# Side-chain swaps in a nanobody against a DUF6634 family protein

Target, a DUF6634 family protein from Phyllobacteriaceae: GSLPEELAGVEPPILDRWAPAFGNNVFLVGLSTGHPKLIGENRLISTSELMLVSEDQTWARTLSRWYRLGREVSRTELDG

Starting binder, a nanobody (VHH) of 121 residues: QVQLQESGGGLVQPGGSLRLSCAASGRIDGTYLDSWFRQAPGKEREFVATAIFGEGITFYADSVQGRFTVSRDNAKNTVYLQMNSLKPEDTAVYYCAILAHTGGEPNADYWGQGTQVTVSS

Predicted starting complex, target first:
Amino acid sequence: GSLPEELAGVEPPILDRWAPAFGNNVFLVGLSTGHPKLIGENRLISTSELMLVSEDQTWARTLSRWYRLGREVSRTELDG
Amino acid sequence: QVQLQESGGGLVQPGGSLRLSCAASGRIDGTYLDSWFRQAPGKEREFVATAIFGEGITFYADSVQGRFTVSRDNAKNTVYLQMNSLKPEDTAVYYCAILAHTGGEPNADYWGQGTQVTVSS
Repeated sequence: GSLPEELAGVEPPILDRWAPAFGNNVFLVGLSTGHPKLIGENRLISTSELMLVSEDQTWARTLSRWYRLGREVSRTELDG
Repeated sequence: QVQLQESGGGLVQPGGSLRLSCAASGRIDGTYLDSWFRQAPGKEREFVATAIFGEGITFYADSVQGRFTVSRDNAKNTVYLQMNSLKPEDTAVYYCAILAHTGGEPNADYWGQGTQVTVSS
């Protein structure tokens, strides 16, 4: 799908192996590449609050920034 | 603040198993990510596995999927990495980390000092 107009000329970080998580708000967890505050590839993060996700799940906006989304991971039950 | 202490590393033959432990002192309220990373000589540190506390979400690097399992003992405030079917390419210093979700980006990170795993015949 096409990138939103706001993303034109900007290269947002990629969030791969991502999943939504639910604390006091909804946010994303995943492996970040190209994050402006995290040098290196595939850096594990949790994002600020999730604001928007495209219907085809190719991009998202958090309170902080845009992300290009890679693979969504399947939920796995944790033994607790 | 949270202090992390890894244990359980050692020398093992290919095909063997090890269980790493990460004991945490202190508490983190809310959501956080129990995570394992590793760094082989001459390579950058790489992600291995994570589990999100309080959620049913775990995920693993492709290279360890199906062989490694993360688990947690809440009473001991300890996270484990069960490593099965070990290969020479798993040789590395393994670090546990906790990434606290605070609502900002990036997370507040807490790191252990690492434990050596060597897989060699």

The site spans several target strands and their neighbouring loops. The strands present a hydrophobic surface that includes Phe22, Phe27, Val29, Leu31 and Leu44. Around it lie the target's polar stretch from Ser46 to Ser48, several arginines, and a C-terminal segment carrying Arg75, Thr76 and Leu78. The nanobody meets this site with all three complementarity-determining regions (CDRs) and part of its framework.

All structures and binding outcomes described here are computed rather than measured. Each design is made from, and compared with, the working design, meaning the best one so far. Residues are numbered sequentially along each chain, without an antibody numbering scheme.

## Contacts across the three CDRs

Under p.Phe59His, the interface is predicted to become weaker. In the starting design, Phe59 of CDR2 rests against target Val29, Leu31, Leu44 and Val73. Histidine is smaller and more polar, and probably suits these aliphatic side chains poorly. The variant cannot be placed reliably on the target, so its own contacts are unknown.

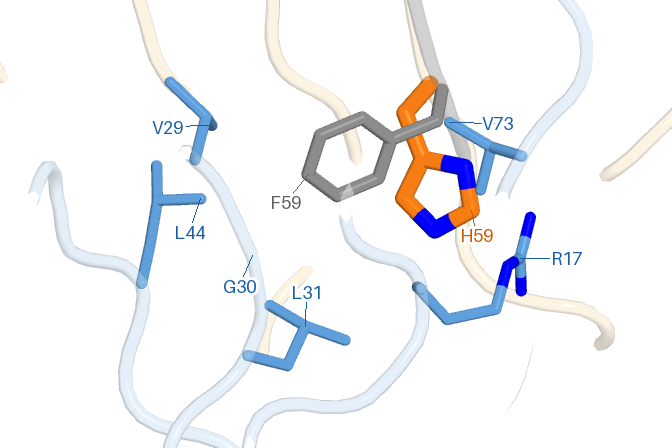
The p.Phe59His variant laid onto the earlier pose, with the old side chain gray, the new one orange, and target residues including Val29, Leu31, Leu44 and Val73 blue. Dashes in these pictures mark polar contacts in a single prediction; the text goes by what most predictions agree on, which may be fewer bonds.

The swap p.Leu33Tyr yields a binder expected to grip the target less firmly than the working design. Leu33 in CDR1 lies against target Val29 and Leu44, on the same hydrophobic patch. No dependable model of the new complex emerges, but a bulky ring tipped with a hydroxyl may be hard to fit where leucine sits.

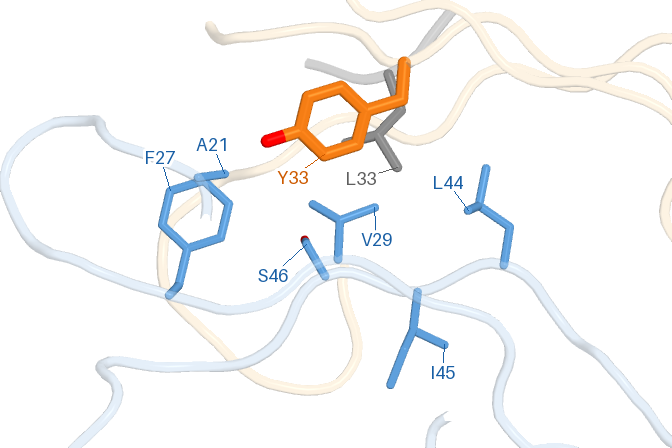
The p.Leu33Tyr swap beside target Phe27, Val29 and Leu44.

With p.Glu105Asn, the binder may well bind less avidly, according to the prediction. Glu105 in CDR3 forms a salt bridge with target Arg65, hydrogen-bonds to His35, Tyr67 and the Ser48 backbone, and leans on Thr47 and Tyr67. Asparagine is shorter and neutral, so it plausibly cannot sustain this network, although the variant's binding geometry is uncertain.

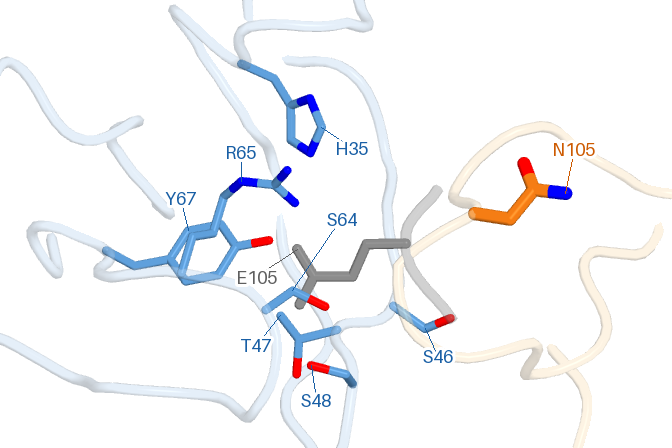
The p.Glu105Asn swap among target His35, Thr47, Ser48, Arg65 and Tyr67.

What p.Thr58Ala does is boost predicted binding by a large margin. Thr58 in CDR2 sits against target Leu78, whereas alanine only grazes Thr76 and Leu78. The gains appear nearby, where binder Phe53 now meets target Leu78 and binder Ile57 reaches target Val29. Trimming the branched side chain may let CDR2 settle more closely. This variant becomes the working design.

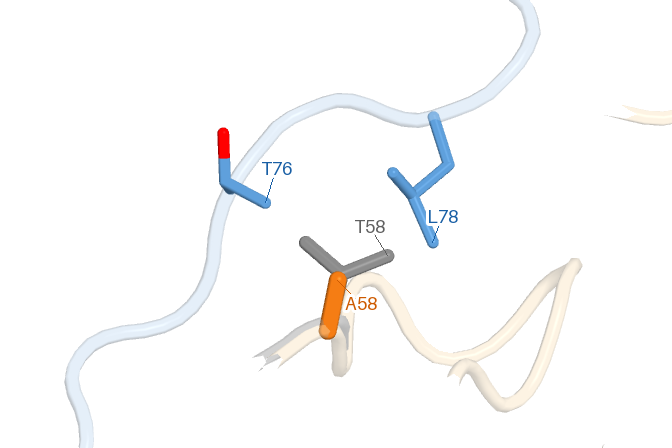
The p.Thr58Ala swap next to target Thr76 and Leu78.

In the prediction, p.Glu105Pro leaves the binder holding the target less tightly. Glu105 of the working design pairs with target Arg65 and hydrogen-bonds to Ser48, Thr62 and Tyr67, while proline makes no lasting contact. Binder Pro106 also parts from target Lys37, and binder Phe59 from target Leu44. As with asparagine, the missing carboxylate is a likely cause, and proline may additionally distort the loop.

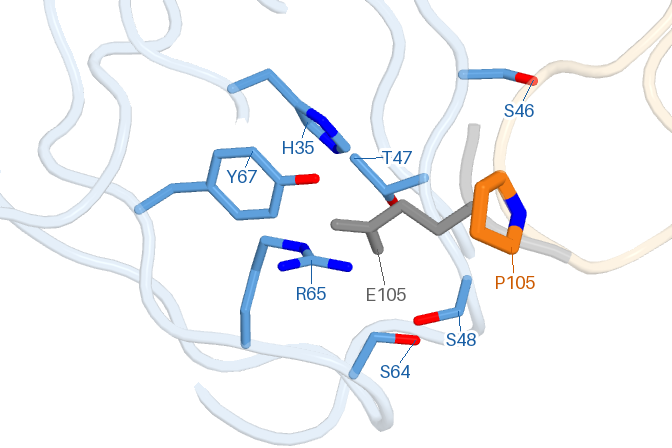
The p.Glu105Pro swap with target Thr47, Ser48, Ser64, Arg65 and Tyr67.

The p.His101Tyr variant is set against the working design, and its computed binding is far inferior. His101 in CDR3 touches target Phe27 and hydrogen-bonds to Ser46 and the Thr47 backbone, linking the hydrophobic and polar parts of the site. Tyrosine may be too long to reproduce those bonds, though the variant's placement is too uncertain to show this.

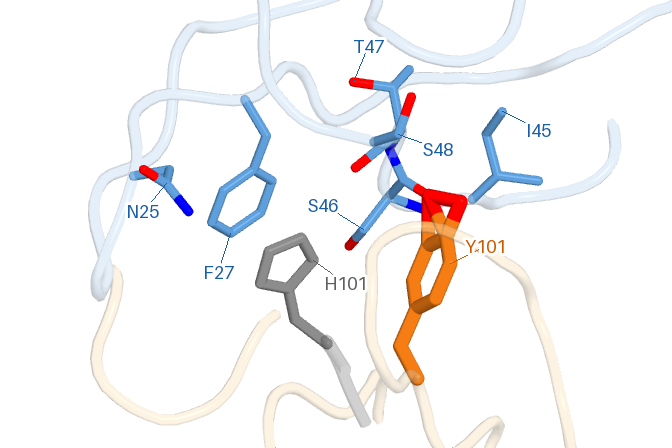
The p.His101Tyr swap near target Phe27, Ser46 and Thr47.

## Around target Phe22 and Phe27

Under p.Glu55Asp, the modelled interface becomes weaker. Like glutamate, aspartate at this CDR2 position touches target Ala21 and Phe22, bonds to the Phe22 backbone and forms a salt bridge with Arg75. However, its backbone no longer bonds to Arg75, and the main-chain bond from binder Gly56 to target Thr76 disappears. Binder Phe53 and Ile57 also lose target Leu78 and Ala19, respectively. The shorter side chain may keep its partners only by pulling the loop out of position.

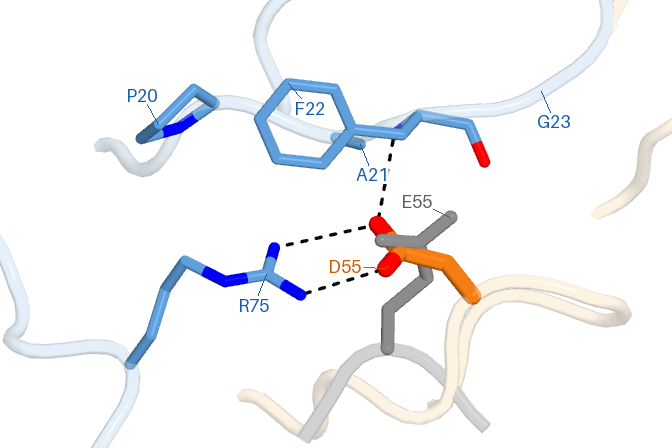
The p.Glu55Asp swap beside target Ala21, Phe22 and Arg75.

The swap p.His101Ile yields a binder predicted to grip less firmly. Isoleucine still meets target Phe27 but cannot make histidine's hydrogen bonds to Ser46 and Thr47, which probably contributes to the decline. Binder Leu99 gains contact with target Ile45, while binder Thr31 loses target Phe27, binder Phe47 loses target Leu44, and binder Glu55 loses its backbone bond to target Arg75.

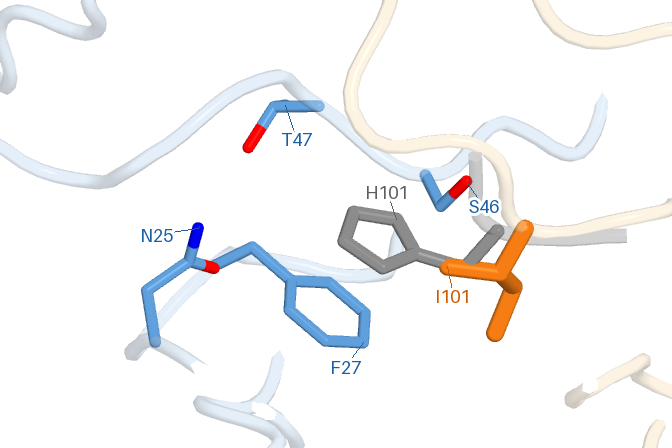
The p.His101Ile swap with target Asn25, Phe27, Ser46 and Thr47.

With p.His101Val, the binder is likewise expected to bind less avidly. Valine touches target Phe27 and Ser46 without hydrogen bonding. CDR2 is disturbed too, losing the contact of its Ile52 with target Val29, the salt bridge to target Arg75 and the main-chain bond to target Thr76. Nonpolar contact alone seems insufficient at position 101.

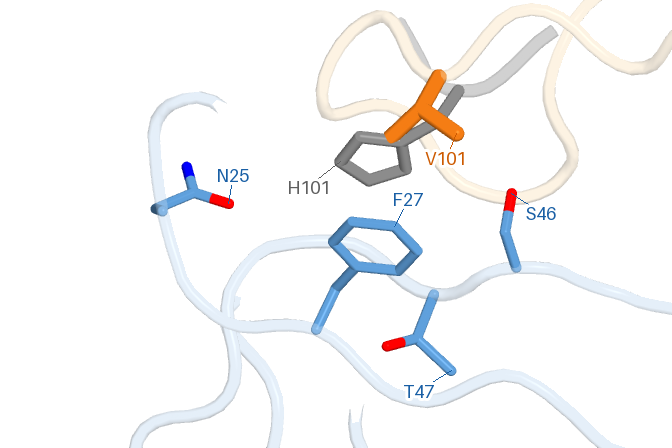
The p.His101Val swap with target Asn25, Phe27, Ser46 and Thr47.

## CDR2 and the target's C-terminal segment

What p.Phe53Tyr does is reduce predicted binding. Binder Phe53 lies against target Leu78 and Asp79, but tyrosine finds no stable partner. Binder Phe59 picks up target Val29 as binder Ile57 lets go of it, and binder Glu55 loses both target Ala21 and its backbone bond to Arg75. The added hydroxyl may favor solvent and draw the ring away.

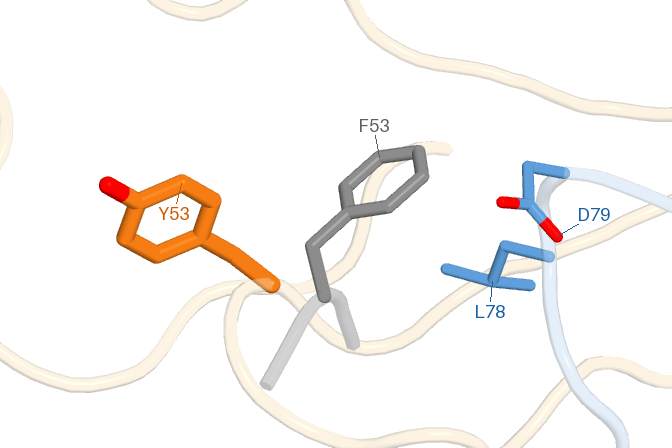
The p.Phe53Tyr swap next to target Leu78 and Asp79.

In the prediction, p.Glu55Gln leaves the binder holding the target more tightly. Glutamine keeps the contact with target Phe22, the hydrogen bond to that residue's backbone, and its own backbone bond to target Arg75. It gives up the salt bridge and target Ala21, and binder Ile52 loses target Val29. These losses do not explain the gain, but comparison with aspartate suggests that length matters more than charge here. The swap joins p.Thr58Ala in the working design.

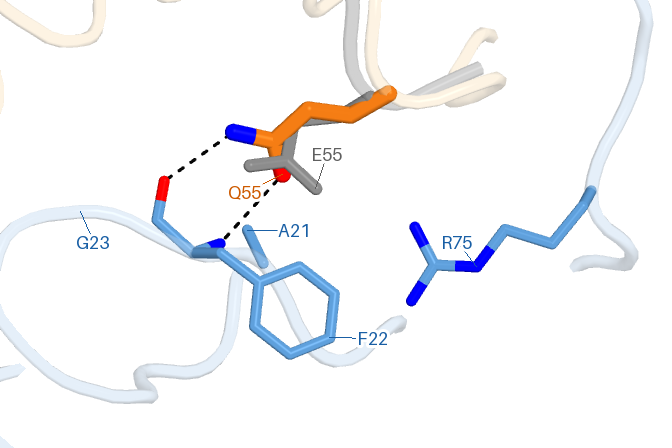
The p.Glu55Gln swap beside target Ala21, Phe22, Gly23 and Arg75.

Set against this working design, the p.Gly54Thr variant is inferior in computed binding. Neither glycine nor threonine touches the target consistently at this CDR2 position. Further away, binder Leu99 gains target Ile45 while binder Phe47 loses target Leu44. Glycine permits backbone angles that other residues disfavor, so the cost may lie in the shape of the loop.

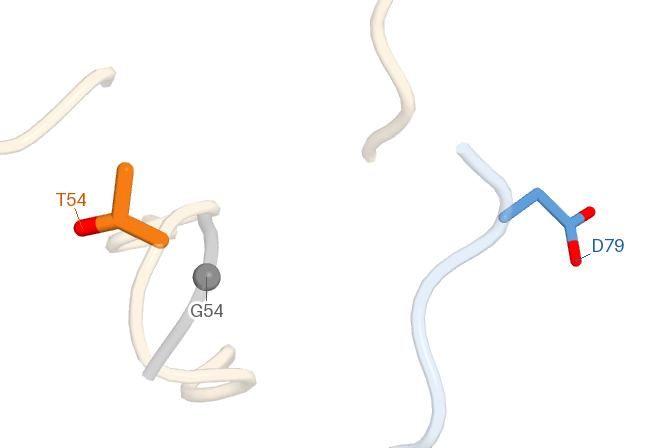
The p.Gly54Thr swap with target Asp79.

Under p.Gly54Ser, the interface is predicted to become much weaker. Serine also stays clear of the target, and the same shifts at binder Leu99 and Phe47 recur. In addition, binder Thr31 loses its bond to the target's Phe22 backbone, and binder Ile57 loses target Val29. Serine is smaller than threonine yet fares worse, so a need for glycine's flexibility fits better than simple crowding.

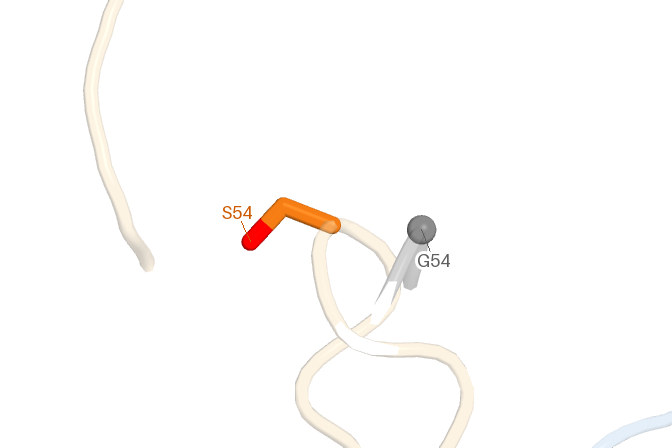
The p.Gly54Ser swap, with the old binder laid onto the new pose and no target residue near enough to draw.

The swap p.Ala51Phe yields a binder whose modelled grip is far less firm. Binder Ala51 only brushes target Leu78, and phenylalanine makes fuller contact with it. However, binder Phe53 loses that same leucine, and the backbone bonds from binder Gln55 and Gly56 to target Arg75 and Thr76 vanish. The new ring appears to displace its neighbour and wedge CDR2 away from the target.

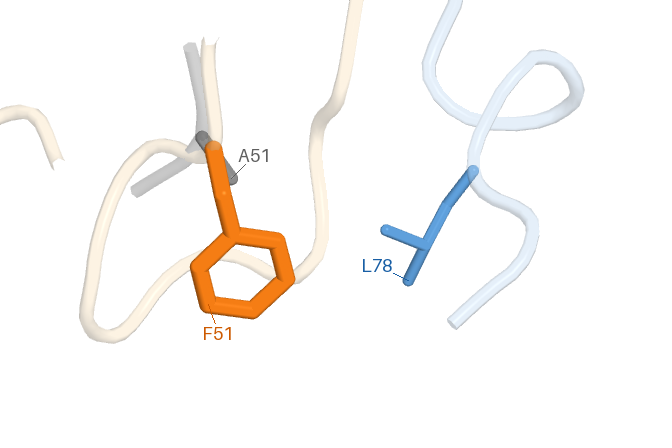
The p.Ala51Phe swap against target Leu78.

## CDR3 and the CDR2 turn

With p.Ala100Val, the binder may well bind more avidly, according to the prediction. Neither residue at this CDR3 position has a persistent contact with the target, so the contacts do not explain the improvement. One possibility is that the branched side chain steadies the loop between binder Leu99 and His101. The swap is carried forward with p.Glu55Gln/p.Thr58Ala.

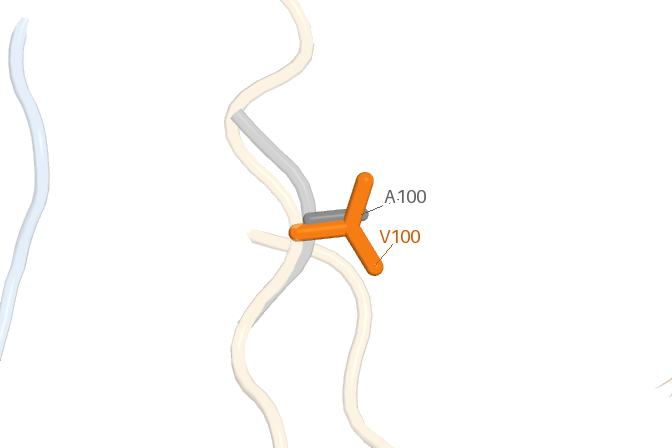
The p.Ala100Val swap, with no target residue close enough to draw.

What p.Asp109Glu does is leave predicted binding essentially as it was. This CDR3 residue stays out of regular contact with the target before and after the swap. Lengthening it while preserving its charge would be expected to matter little, and the working design retains aspartate.

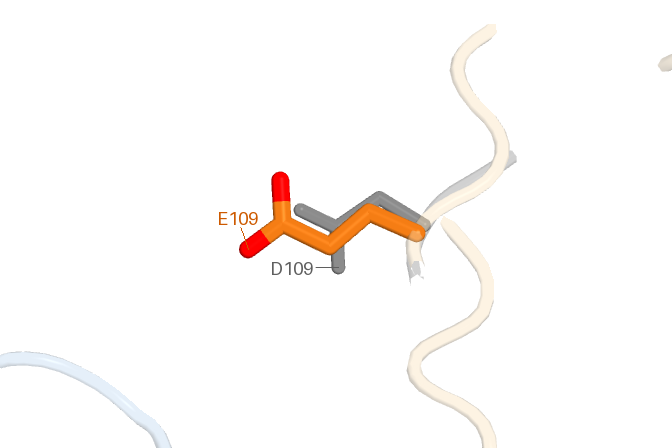
The p.Asp109Glu swap, with no target residue within drawing distance.

In the prediction, p.His101Met leaves the binder attached less tightly. Methionine preserves histidine's packing against target Phe27 and Ser46, but not its hydrogen bond to Ser46. Binder Glu105 also loses its salt bridge with target Arg65, its bond to Tyr67 and its contact with Thr47. Together with tyrosine, isoleucine and valine, this suggests that the position needs histidine's combination of compact shape and hydrogen bonding.

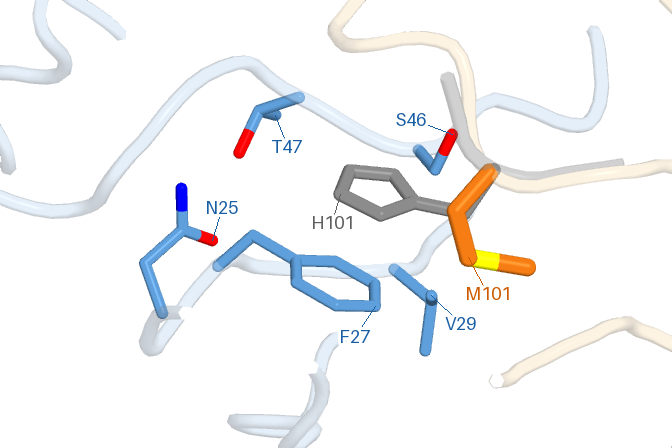
The p.His101Met swap among target Phe27, Val29, Ser46 and Thr47.

The p.Asn107His variant is set against the working design, and its computed binding is nearly indistinguishable. Asn107 in CDR3 hydrogen-bonds to target Ser46, whereas histidine holds no lasting contact. That bond seems dispensable, perhaps because binder His101 engages the same serine. The swap is not adopted.

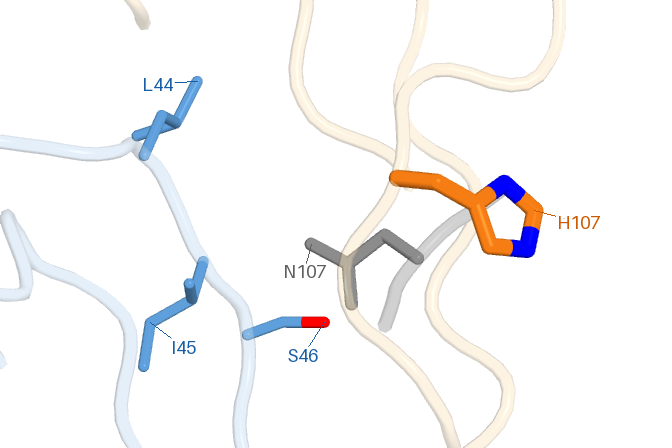
The p.Asn107His swap near target Leu44, Ile45 and Ser46.

Under p.Gln55Asp, the predicted interface becomes much weaker. Aspartate keeps the hydrogen bond to the target's Phe22 backbone, but loses glutamine's packing against Phe22 and its backbone bond to Arg75. Binder Gly56 no longer bonds to target Thr76, and binder Thr31 releases target Phe22 and Phe27. Both aspartate designs thus break the same CDR2 backbone bonds, supporting the inference that this side chain is too short.

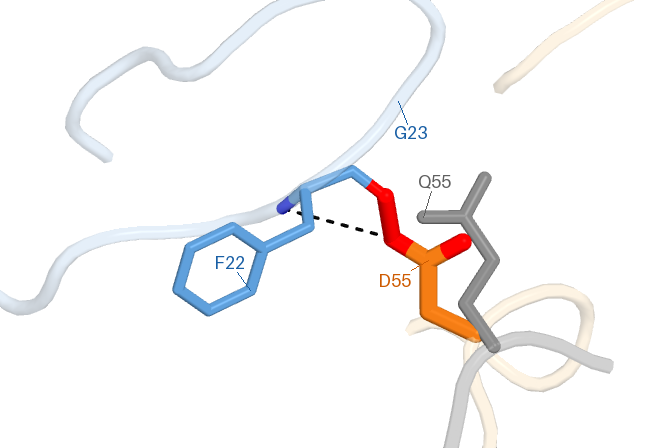
The p.Gln55Asp swap beside target Phe22 and Gly23, with the old binder laid onto the new pose.

## The interface as a whole

The best design is p.Glu55Gln/p.Thr58Ala/p.Ala100Val. Its predicted binding is far better than that of the starting nanobody, and its interface is modelled with confidence.

Final sequence: QVQLQESGGGLVQPGGSLRLSCAASGRIDGTYLDSWFRQAPGKEREFVATAIFGQGIAFYADSVQGRFTVSRDNAKNTVYLQMNSLKPEDTAVYYCAILVHTGGEPNADYWGQGTQVTVSS

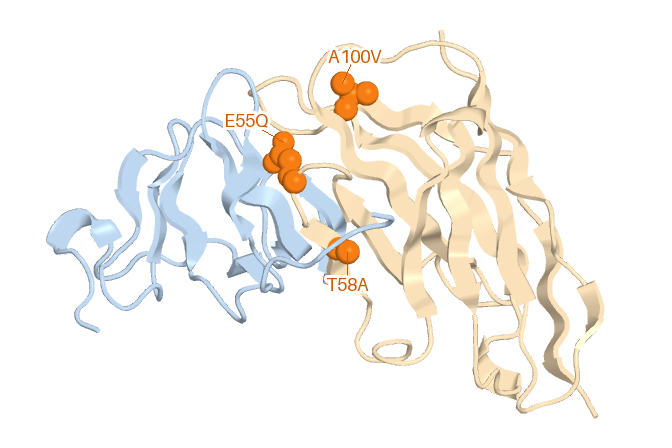
The whole p.Glu55Gln/p.Thr58Ala/p.Ala100Val complex, with the target pale blue, the binder pale orange and the changed side chains as orange spheres.

The predictions favor a binder that covers the target's strands with well-fitted hydrophobic side chains. Binder Leu33, Phe37, Phe47, Thr50, Phe59 and Leu99 converge on target Leu44, while binder Ile57 covers target Ala19, Ala21 and Val29. Within this group, only positions 33 and 59 are varied, and they prefer leucine to tyrosine and phenylalanine to histidine. At the rim, binder Asp62 pairs with target Arg17 and Arg71, although its contribution is untested.

In CDR2, the predictions favor residues that preserve the backbone bonds to target Arg75 and Thr76 and the fit around Leu78. That means small side chains at binder positions 51 and 58, phenylalanine at 53, glycine at 54 and glutamine at 55. In CDR3, they favor His101 against target Phe27 and Ser46, the carboxylate of binder Glu105 facing target Arg65 and Tyr67, and valine at 100, whose benefit appears indirect. Positions 107 and 109 tolerate the swaps tried.

The changes to avoid, on this computed evidence, are added bulk at binder position 51, tyrosine at 33 or 53, a side chain at 54, aspartate at 55, histidine at 59, and replacement of His101 or Glu105.